Substitutions in a minibinder against DNA polymerase III subunit chi

The target was DNA polymerase III subunit chi from Aeromonas.

Target sequence: MSQVTFYLMSEQDDERGRACERLACQLAADSWSSGHLYLYCADEAQALRLDELLWQLPADRFVPHQLQGETGQAPVEIGHQPPKRRYARLINLTEQTPLFAGHFAQVVDFVPTDETQKQQARERYKHYRQAGHALEMRDQPAAAPDPAQP

Starting binder sequence: SILEKLNKIESKLRKIYEKEGSEDVKKLIEIVKFLKEVEESGNYSEEDKEKSKEAIRVFEDIYKRKKNKEIMELIPEIYAVIEELKAQ

Co-folded model of the target and the binder:
Amino acid sequence: MSQVTFYLMSEQDDERGRACERLACQLAADSWSSGHLYLYCADEAQALRLDELLWQLPADRFVPHQLQGETGQAPVEIGHQPPKRRYARLINLTEQTPLFAGHFAQVVDFVPTDETQKQQARERYKHYRQAGHALEMRDQPAAAPDPAQP
Amino acid sequence: SILEKLNKIESKLRKIYEKEGSEDVKKLIEIVKFLKEVEESGNYSEEDKEKSKEAIRVFEDIYKRKKNKEIMELIPEIYAVIEELKAQ
Repeated sequence: MSQVTFYLMSEQDDERGRACERLACQLAADSWSSGHLYLYCADEAQALRLDELLWQLPADRFVPHQLQGETGQAPVEIGHQPPKRRYARLINLTEQTPLFAGHFAQVVDFVPTDETQKQQARERYKHYRQAGHALEMRDQPAAAPDPAQP
Repeated sequence: SILEKLNKIESKLRKIYEKEGSEDVKKLIEIVKFLKEVEESGNYSEEDKEKSKEAIRVFEDIYKRKKNKEIMELIPEIYAVIEELKAQ
């Protein structure tokens, strides 16, 4: 059984849900020192984007991170495959409910502003509940300016 | 103290240098020496602020390339020391 927190996004996405990615970086920065976490991405392109973004966000914060499969012992790992290590926290950036969610004490998910993605998030919410996870909703916290925009 | 923290960081870097002999680690040691000079001077100029930002970037660039655990652990310490220097 996991604690699953859904963030209700109020920030309009720019291209492909970049608001969720920015919030994920902030959440990773706030929690990496208290436990290892896995940023679960839909594909390699998103994982590479998150890897680069964590060097920029949050500004003036160090978030030790690495891609899944890299040599190292970073507490933040980013990937698009099922996790191969034990982690305290999962951040789900995919459109599907991770079958491995129950292996994490804490799971973070998102309700984006796009209507199609919002419906997909509702389906994930139902799947987590049917699996017996504890569910919580939170409003998106106040966002820092987006330094990824040129 | 700030000097005690910097001496401890330098000691860890010198151990890494003894094992690897890398130019990257030598550069990090030079950065720590610069920060010790700043603390001893009691002056934190605009030039010193820019050099401190560059110092952090050099640590992070080396970590990005090597993913070395010892360097990873030193970066928060460097951030903390630089914040203490600013607060004086």

All structures and outcomes here were computed predictions, and none was measured.

Step 1 was E60D+K69H. Binder E60, in helix 3, had rested against target W55, and binder K69, in helix 4, had hydrogen-bonded to target Q73. Were the binder to take on both, the predicted result would be weaker binding, so the start remained the running best. The variant had no reliable placement, leaving either substitution a possible cause.

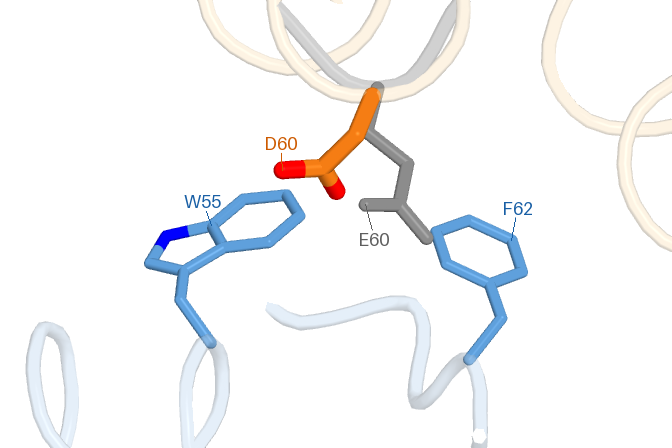
E60D overlaid on the earlier pose near target W55 and F62, with the old side chain gray, the new one orange and target residues blue. Throughout, dashed lines are the polar contacts of just the one model drawn; the discussion ignores those that don't recur across predictions.

Step 2 was K67E, at a binder loop lysine that had hydrogen-bonded to the backbone of target H65. The entry for predicted binding was a large improvement, and K67E was carried forward. The glutamate made no lasting contact, but the binder shifted: its K53 formed a salt bridge with target D60, its I56 met target F62, and its M72 left target F62, P64 and P75. The charge reversal probably acted indirectly, by favoring a different seating.

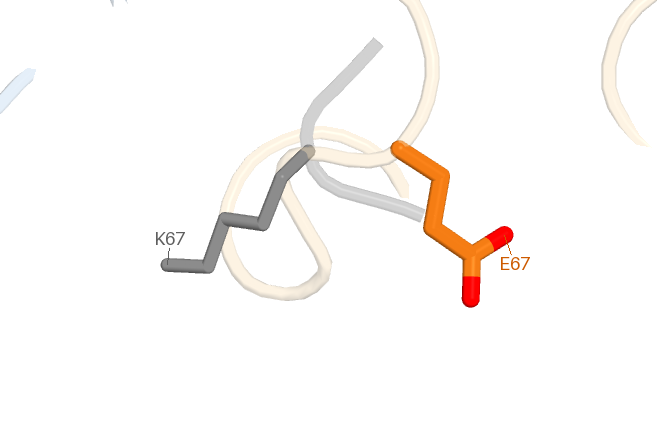
K67E, with the old binder overlaid on the new pose and no target residue near enough to draw.

Step 3 was E46T+E60L, both in helix 3. Binder E46 had made no regular contact, while E60 had lain against target W55 and F62. With this pair, the modelled complex seemed far more loosely bound, and the pair was dropped. No dependable pose emerged. A branched, nonpolar leucine may have suited the site poorly despite the nearby rings, but its effect was not isolated.

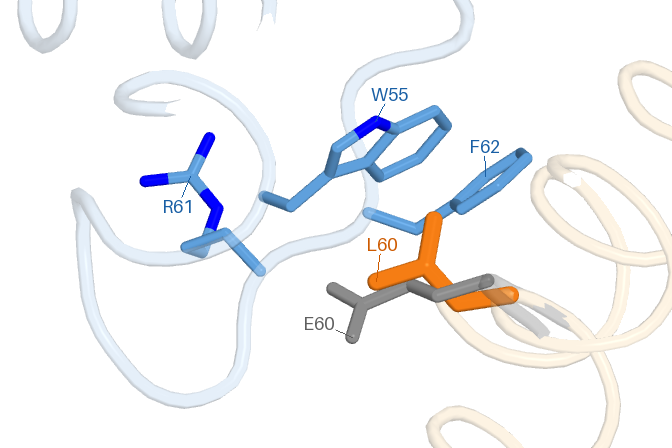
E60L overlaid on the earlier pose, with target W55, R61 and F62.

Step 4 was P76G, at a helix 4 proline that had leaned on target W32. Were the binder to adopt it, the expected result would be a large loss of binding, so proline stayed. Glycine held no contact, although binder K66 gained a salt bridge with target E70. The proline ring probably supplied both a nonpolar surface and backbone rigidity that glycine lacked.

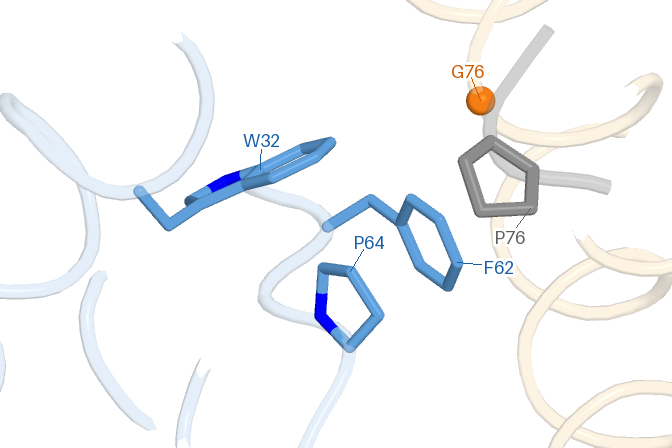
P76G with target W32, F62 and P64.

Step 5 was K66T+M72K. Binder loop residue K66 had hydrogen-bonded to the backbone of target H65 and touched target Q66 and E70; binder M72, in helix 4, no longer had a steady partner. The entry was a large predicted regression from the running best. The variant could not be placed reliably. Losing the loop lysine's reach was one plausible cause, confounded by the new charge at 72.

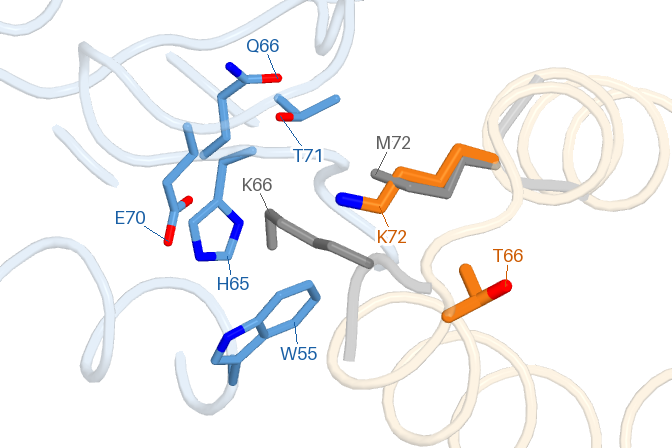
K66T+M72K overlaid on the earlier pose, with target H65, Q66 and E70.

Step 6 was E60M+P76S. Binder E60 had contacted target W55 and F62, and binder P76 had contacted target W32. With these substitutions, the computed complex seemed much more loosely bound, and neither was kept. Methionine retained the glutamate's partners, whereas serine lost the tryptophan and only grazed target F62 and P64. That pointed toward the missing proline, in line with step 4.

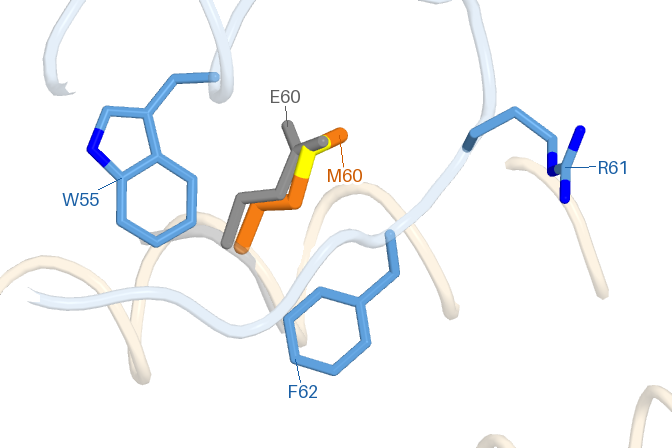
E60M with target W55, R61 and F62.

Step 7 was F59M+P76I. Binder F59, in helix 3, had pressed against target F62, and binder P76 against target W32. Were the binder to carry both, predicted binding would fall steeply, so the running best stood. The pose was uncertain. Both replacements were hydrophobic, suggesting that shape or rigidity also mattered at one or both positions.

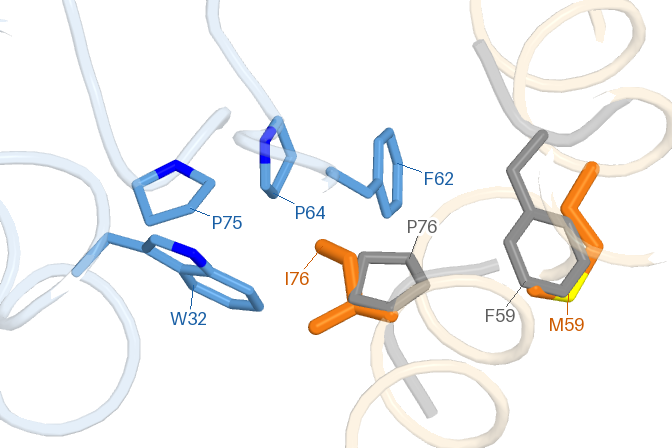
F59M+P76I with target W32, F62, P64 and P75.

Step 8 was K66T alone, replacing the lysine that had reached target H65, Q66 and E70. This was entered as a large predicted regression from the running best. Again there was no trustworthy pose, so M72K was not needed for a loss like that of step 5. Short, uncharged threonine probably could not stand in for lysine beside the acidic target E70.

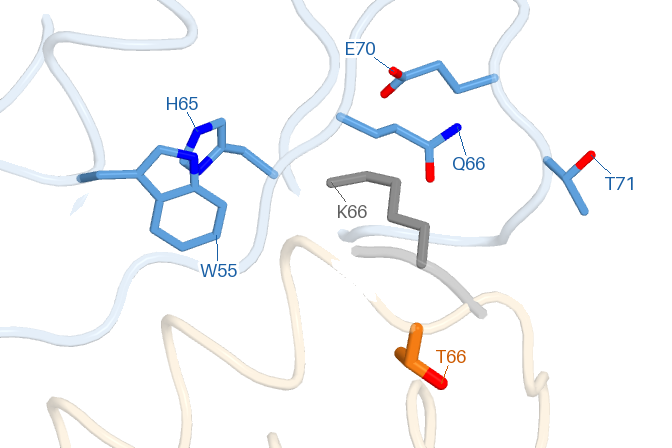
K66T overlaid on the earlier pose, with target H65, Q66 and E70.

Step 9 was F59W, enlarging the binder ring that had met target F62. With tryptophan there, the modelled complex seemed far more loosely bound, and phenylalanine was retained. No clear arrangement emerged. Aromatic character alone appeared insufficient, and the larger ring may have crowded the site.

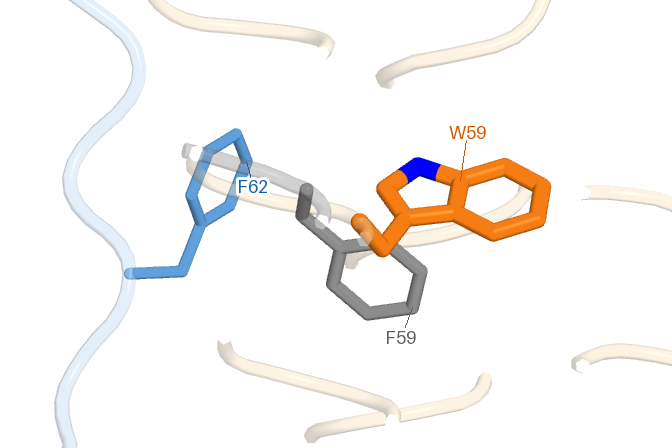
F59W overlaid on the earlier pose, with target F62.

Step 10 was E60D+K66E. Binder E60 had touched target W55 and F62, and binder K66 had touched target H65, Q66 and E70. Were the binder to take on this pair, a large loss of binding would be expected, and it was set aside. The placement was unresolved. Repulsion between the new glutamate and target E70 was plausible, though the shorter side chain at 60 could have contributed.

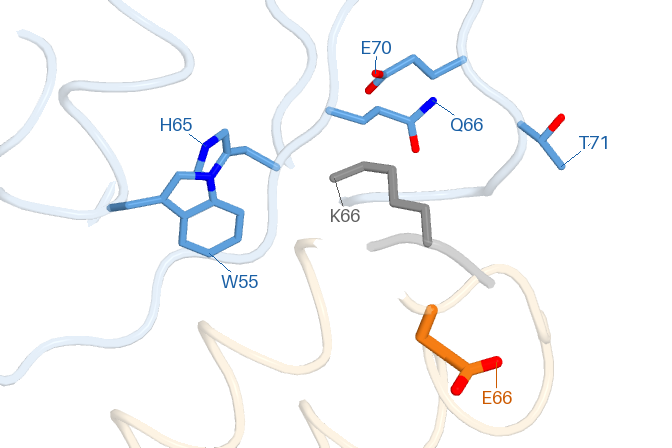
K66E overlaid on the earlier pose, with target H65, Q66 and E70.

Step 11 was Y63M+Y79Q. Binder Y63, in helix 3, had spanned target W55, F62, P64 and A74, while binder Y79, in helix 4, had lain against target W32 and F62. The entry showed a large predicted regression from the running best. No reliable pose remained. Broad tyrosine rings probably covered this aromatic patch better than flexible chains, but their separate contributions were unknown.

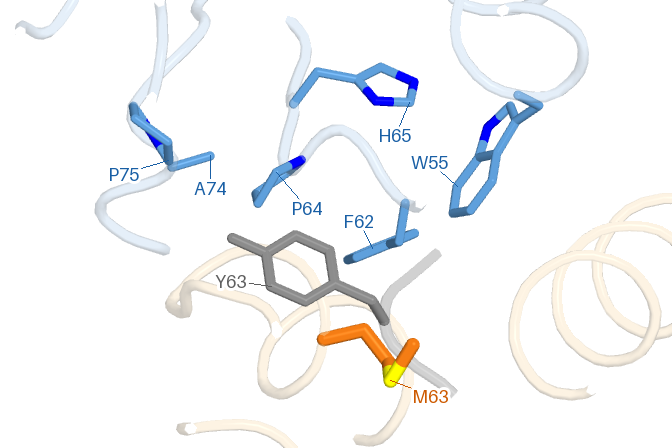
Y63M with target W55, F62, P64 and A74.

Step 12 was E60K+I75M. Binder E60 had rested on target W55 and F62, and binder I75, in helix 4, on the same phenylalanine. With this pair, the predicted complex seemed more tightly bound, and the variant became the running best. Both positions kept their packing partners, and the lysine added hydrogen bonds to the backbone of target W55 and R61. Unlike glutamate, lysine can donate to backbone carbonyls, a likely reason for the gain, although neither substitution was tested alone.

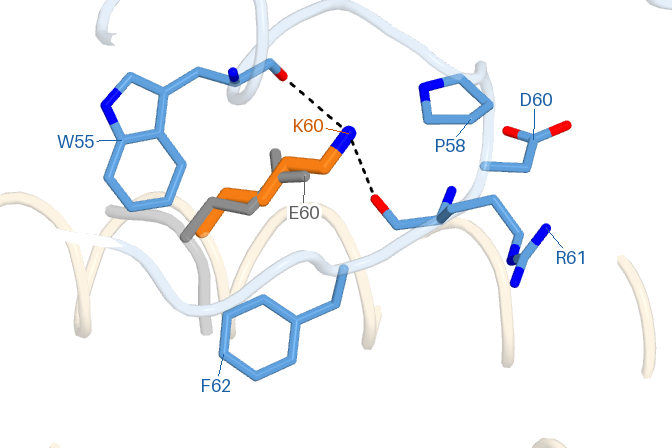
E60K with target W55, P58, D60, R61 and F62.

Step 13 was K66Y. By then, this binder lysine only brushed target W55, H65, Q66 and E70. Were tyrosine to replace it, the computed result would be much weaker binding, so lysine stayed. Tyrosine found no stable partner, while binder K60 gained a hydrogen bond to the backbone of target A59. The contacts did not explain so large a loss.

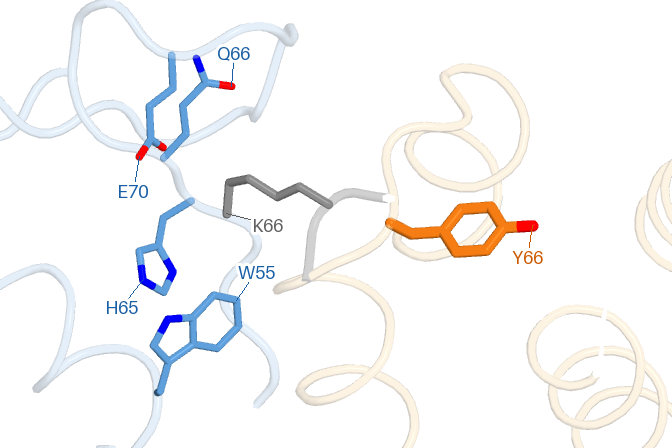
K66Y with target W55, H65, Q66 and E70.

Step 14 was M75I+A80L, both in helix 4. Binder M75 had touched target F62, and binder A80 had made no consistent contact. The entry was a predicted improvement on the running best, and both were carried forward. The restored isoleucine still met target F62, and leucine reached target W32 and S33. Target R61 also gained packing from binder Y79 and a salt bridge from binder E83. Leucine probably extended the nonpolar interface beyond alanine's reach, though the reversion may have helped too.

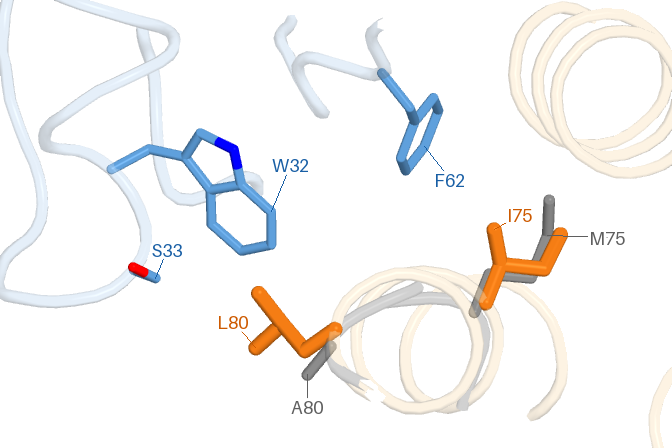
M75I+A80L with target W32, S33 and F62.

Step 15 was K60M+Y79L. Binder K60 had bonded to the target backbone at W55 and R61; binder Y79 had lain against target W32, R61 and F62, hydrogen-bonding to the arginine. With both replaced, the modelled complex seemed far more loosely bound, and the pair was dropped. Methionine touched target W55 and F62, and leucine target W32, F62 and P64, but the hydrogen bonds were gone. Binder K53 and I75 also lost their partners. Nonpolar packing apparently could not replace the polar anchoring.

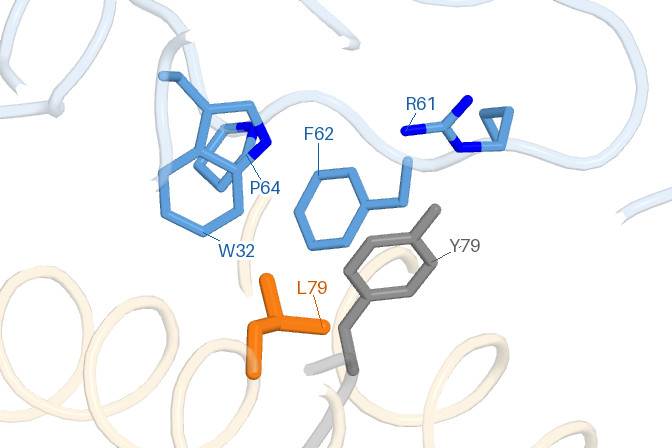
Y79L with target W32, R61, F62 and P64.

Step 16 was F59M+P76E. Binder F59 had met target F62, and binder P76 had met target W32 and P64. Were the binder to adopt both, predicted binding would weaken, so neither was kept. Methionine made no lasting contact, and glutamate lay against target P64 and P75 without the tryptophan. Binder K60 and K66 found new backbone partners, but the K53 salt bridge and Y79 hydrogen bond from the binder disappeared. Poorer packing on the target's rings may have unsettled the interface.

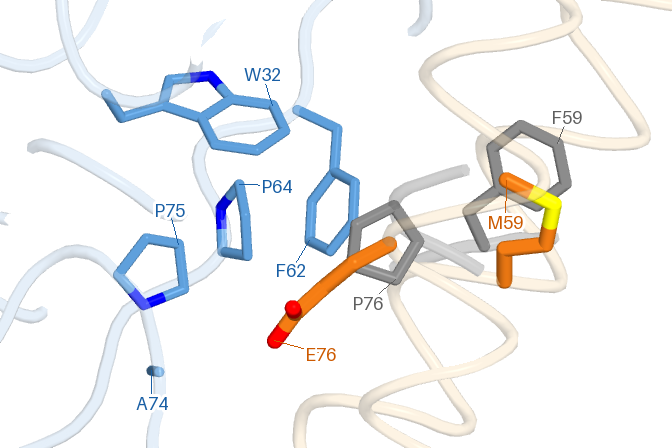
F59M+P76E with target W32, F62, P64 and P75.

Step 17 was L3M, at a helix 1 position with no regular target contact. The entry for predicted binding was essentially no change from the running best, which was retained. Methionine likewise made no steady contact, consistent with a conservative substitution outside the interface.

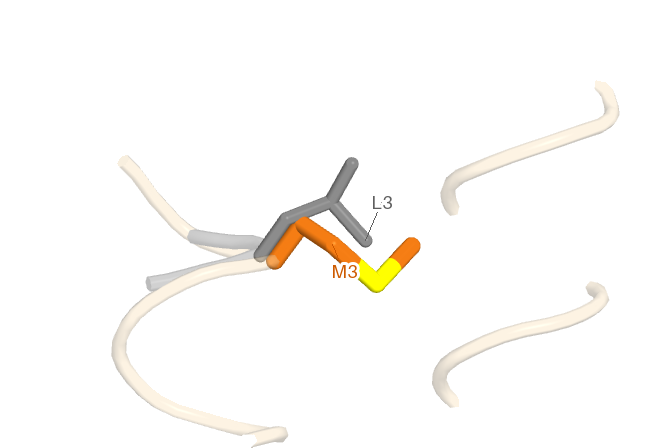
L3M, with no target residue near enough to draw.

Step 18 was K53R+E83A. Binder K53, in helix 3, had formed a salt bridge with target D60, and binder E83, in helix 4, with target R61. With this pair, the computed complex seemed more loosely bound, and it was not kept. Arginine only skimmed target A59 and D60, and alanine target A148. Binder Y79 lost its hold on target R61, although binder K66 regained contacts. The lost charge pairing was the likely cost, with neither substitution isolated.

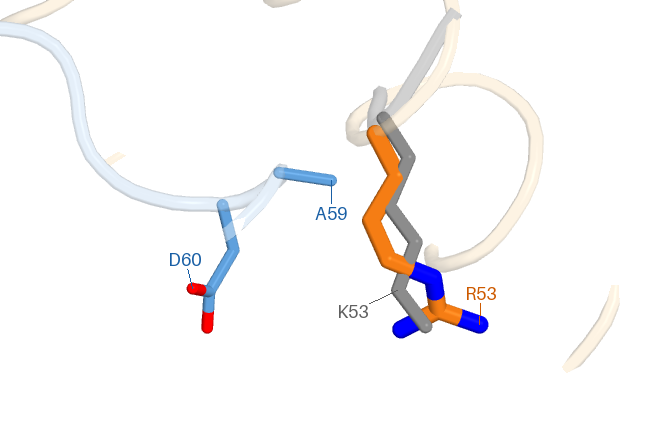
K53R with target A59 and D60.

Step 19 was K53I+I75V. Binder K53 had paired with target D60, and binder I75 had rested on target F62. Were the binder to take on both, the expected result would be weaker binding, so the running best stood. Isoleucine touched target A59 and D60 without a salt bridge, and valine still met target F62. Binder Y63 and K66 gained contacts, but binder Y79 and E83 lost their polar links to target R61. Extra packing apparently did not compensate.

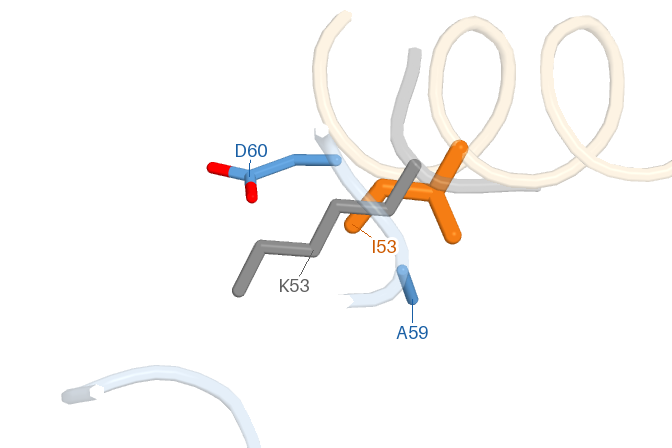
K53I with target A59 and D60.

The best design overall came from step 14. It differed from the start by E60K+K67E+A80L, ranked far above it in predicted binding, and had a confidently modelled interface.

Final binder sequence: SILEKLNKIESKLRKIYEKEGSEDVKKLIEIVKFLKEVEESGNYSEEDKEKSKEAIRVFKDIYKRKENKEIMELIPEIYLVIEELKAQ

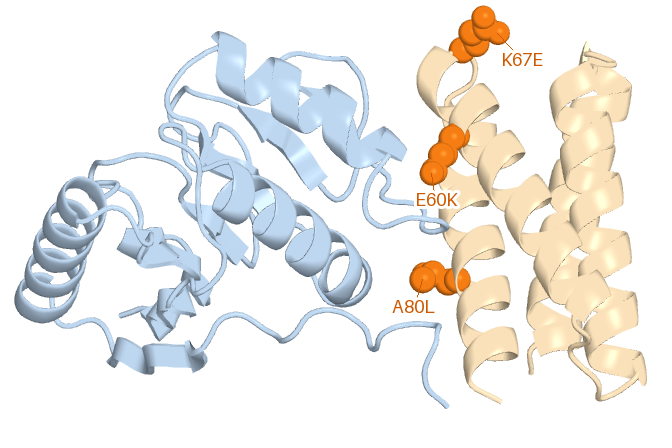
The whole final complex, with the target pale blue, the binder pale orange and side chains that differ from the start as orange spheres.

The predictions favored a binder whose helices 3 and 4 covered target W32, W55, F62 and P64 with closely fitting side chains: aromatic F59, Y63 and Y79, aliphatic I75 and L80, and compact P76. Around that core they favored polar partners, with binder K53 opposite target D60, binder Y79 and E83 at target R61, and binder K60 donating hydrogen bonds to the target backbone. Many of these preferences were inferred from paired substitutions.

Single substitutions gave the clearest guidance. In the binder loop, the predictions favored glutamate over lysine at 67, and lysine over threonine or tyrosine at 66, although neither position held a firm contact in the final complex. They disfavored enlarging binder F59 to tryptophan or reducing P76 to glycine. Less directly, they argued against any other tested replacement of that proline, and against trading the binder's salt bridges and hydrogen bonds for nonpolar contact alone.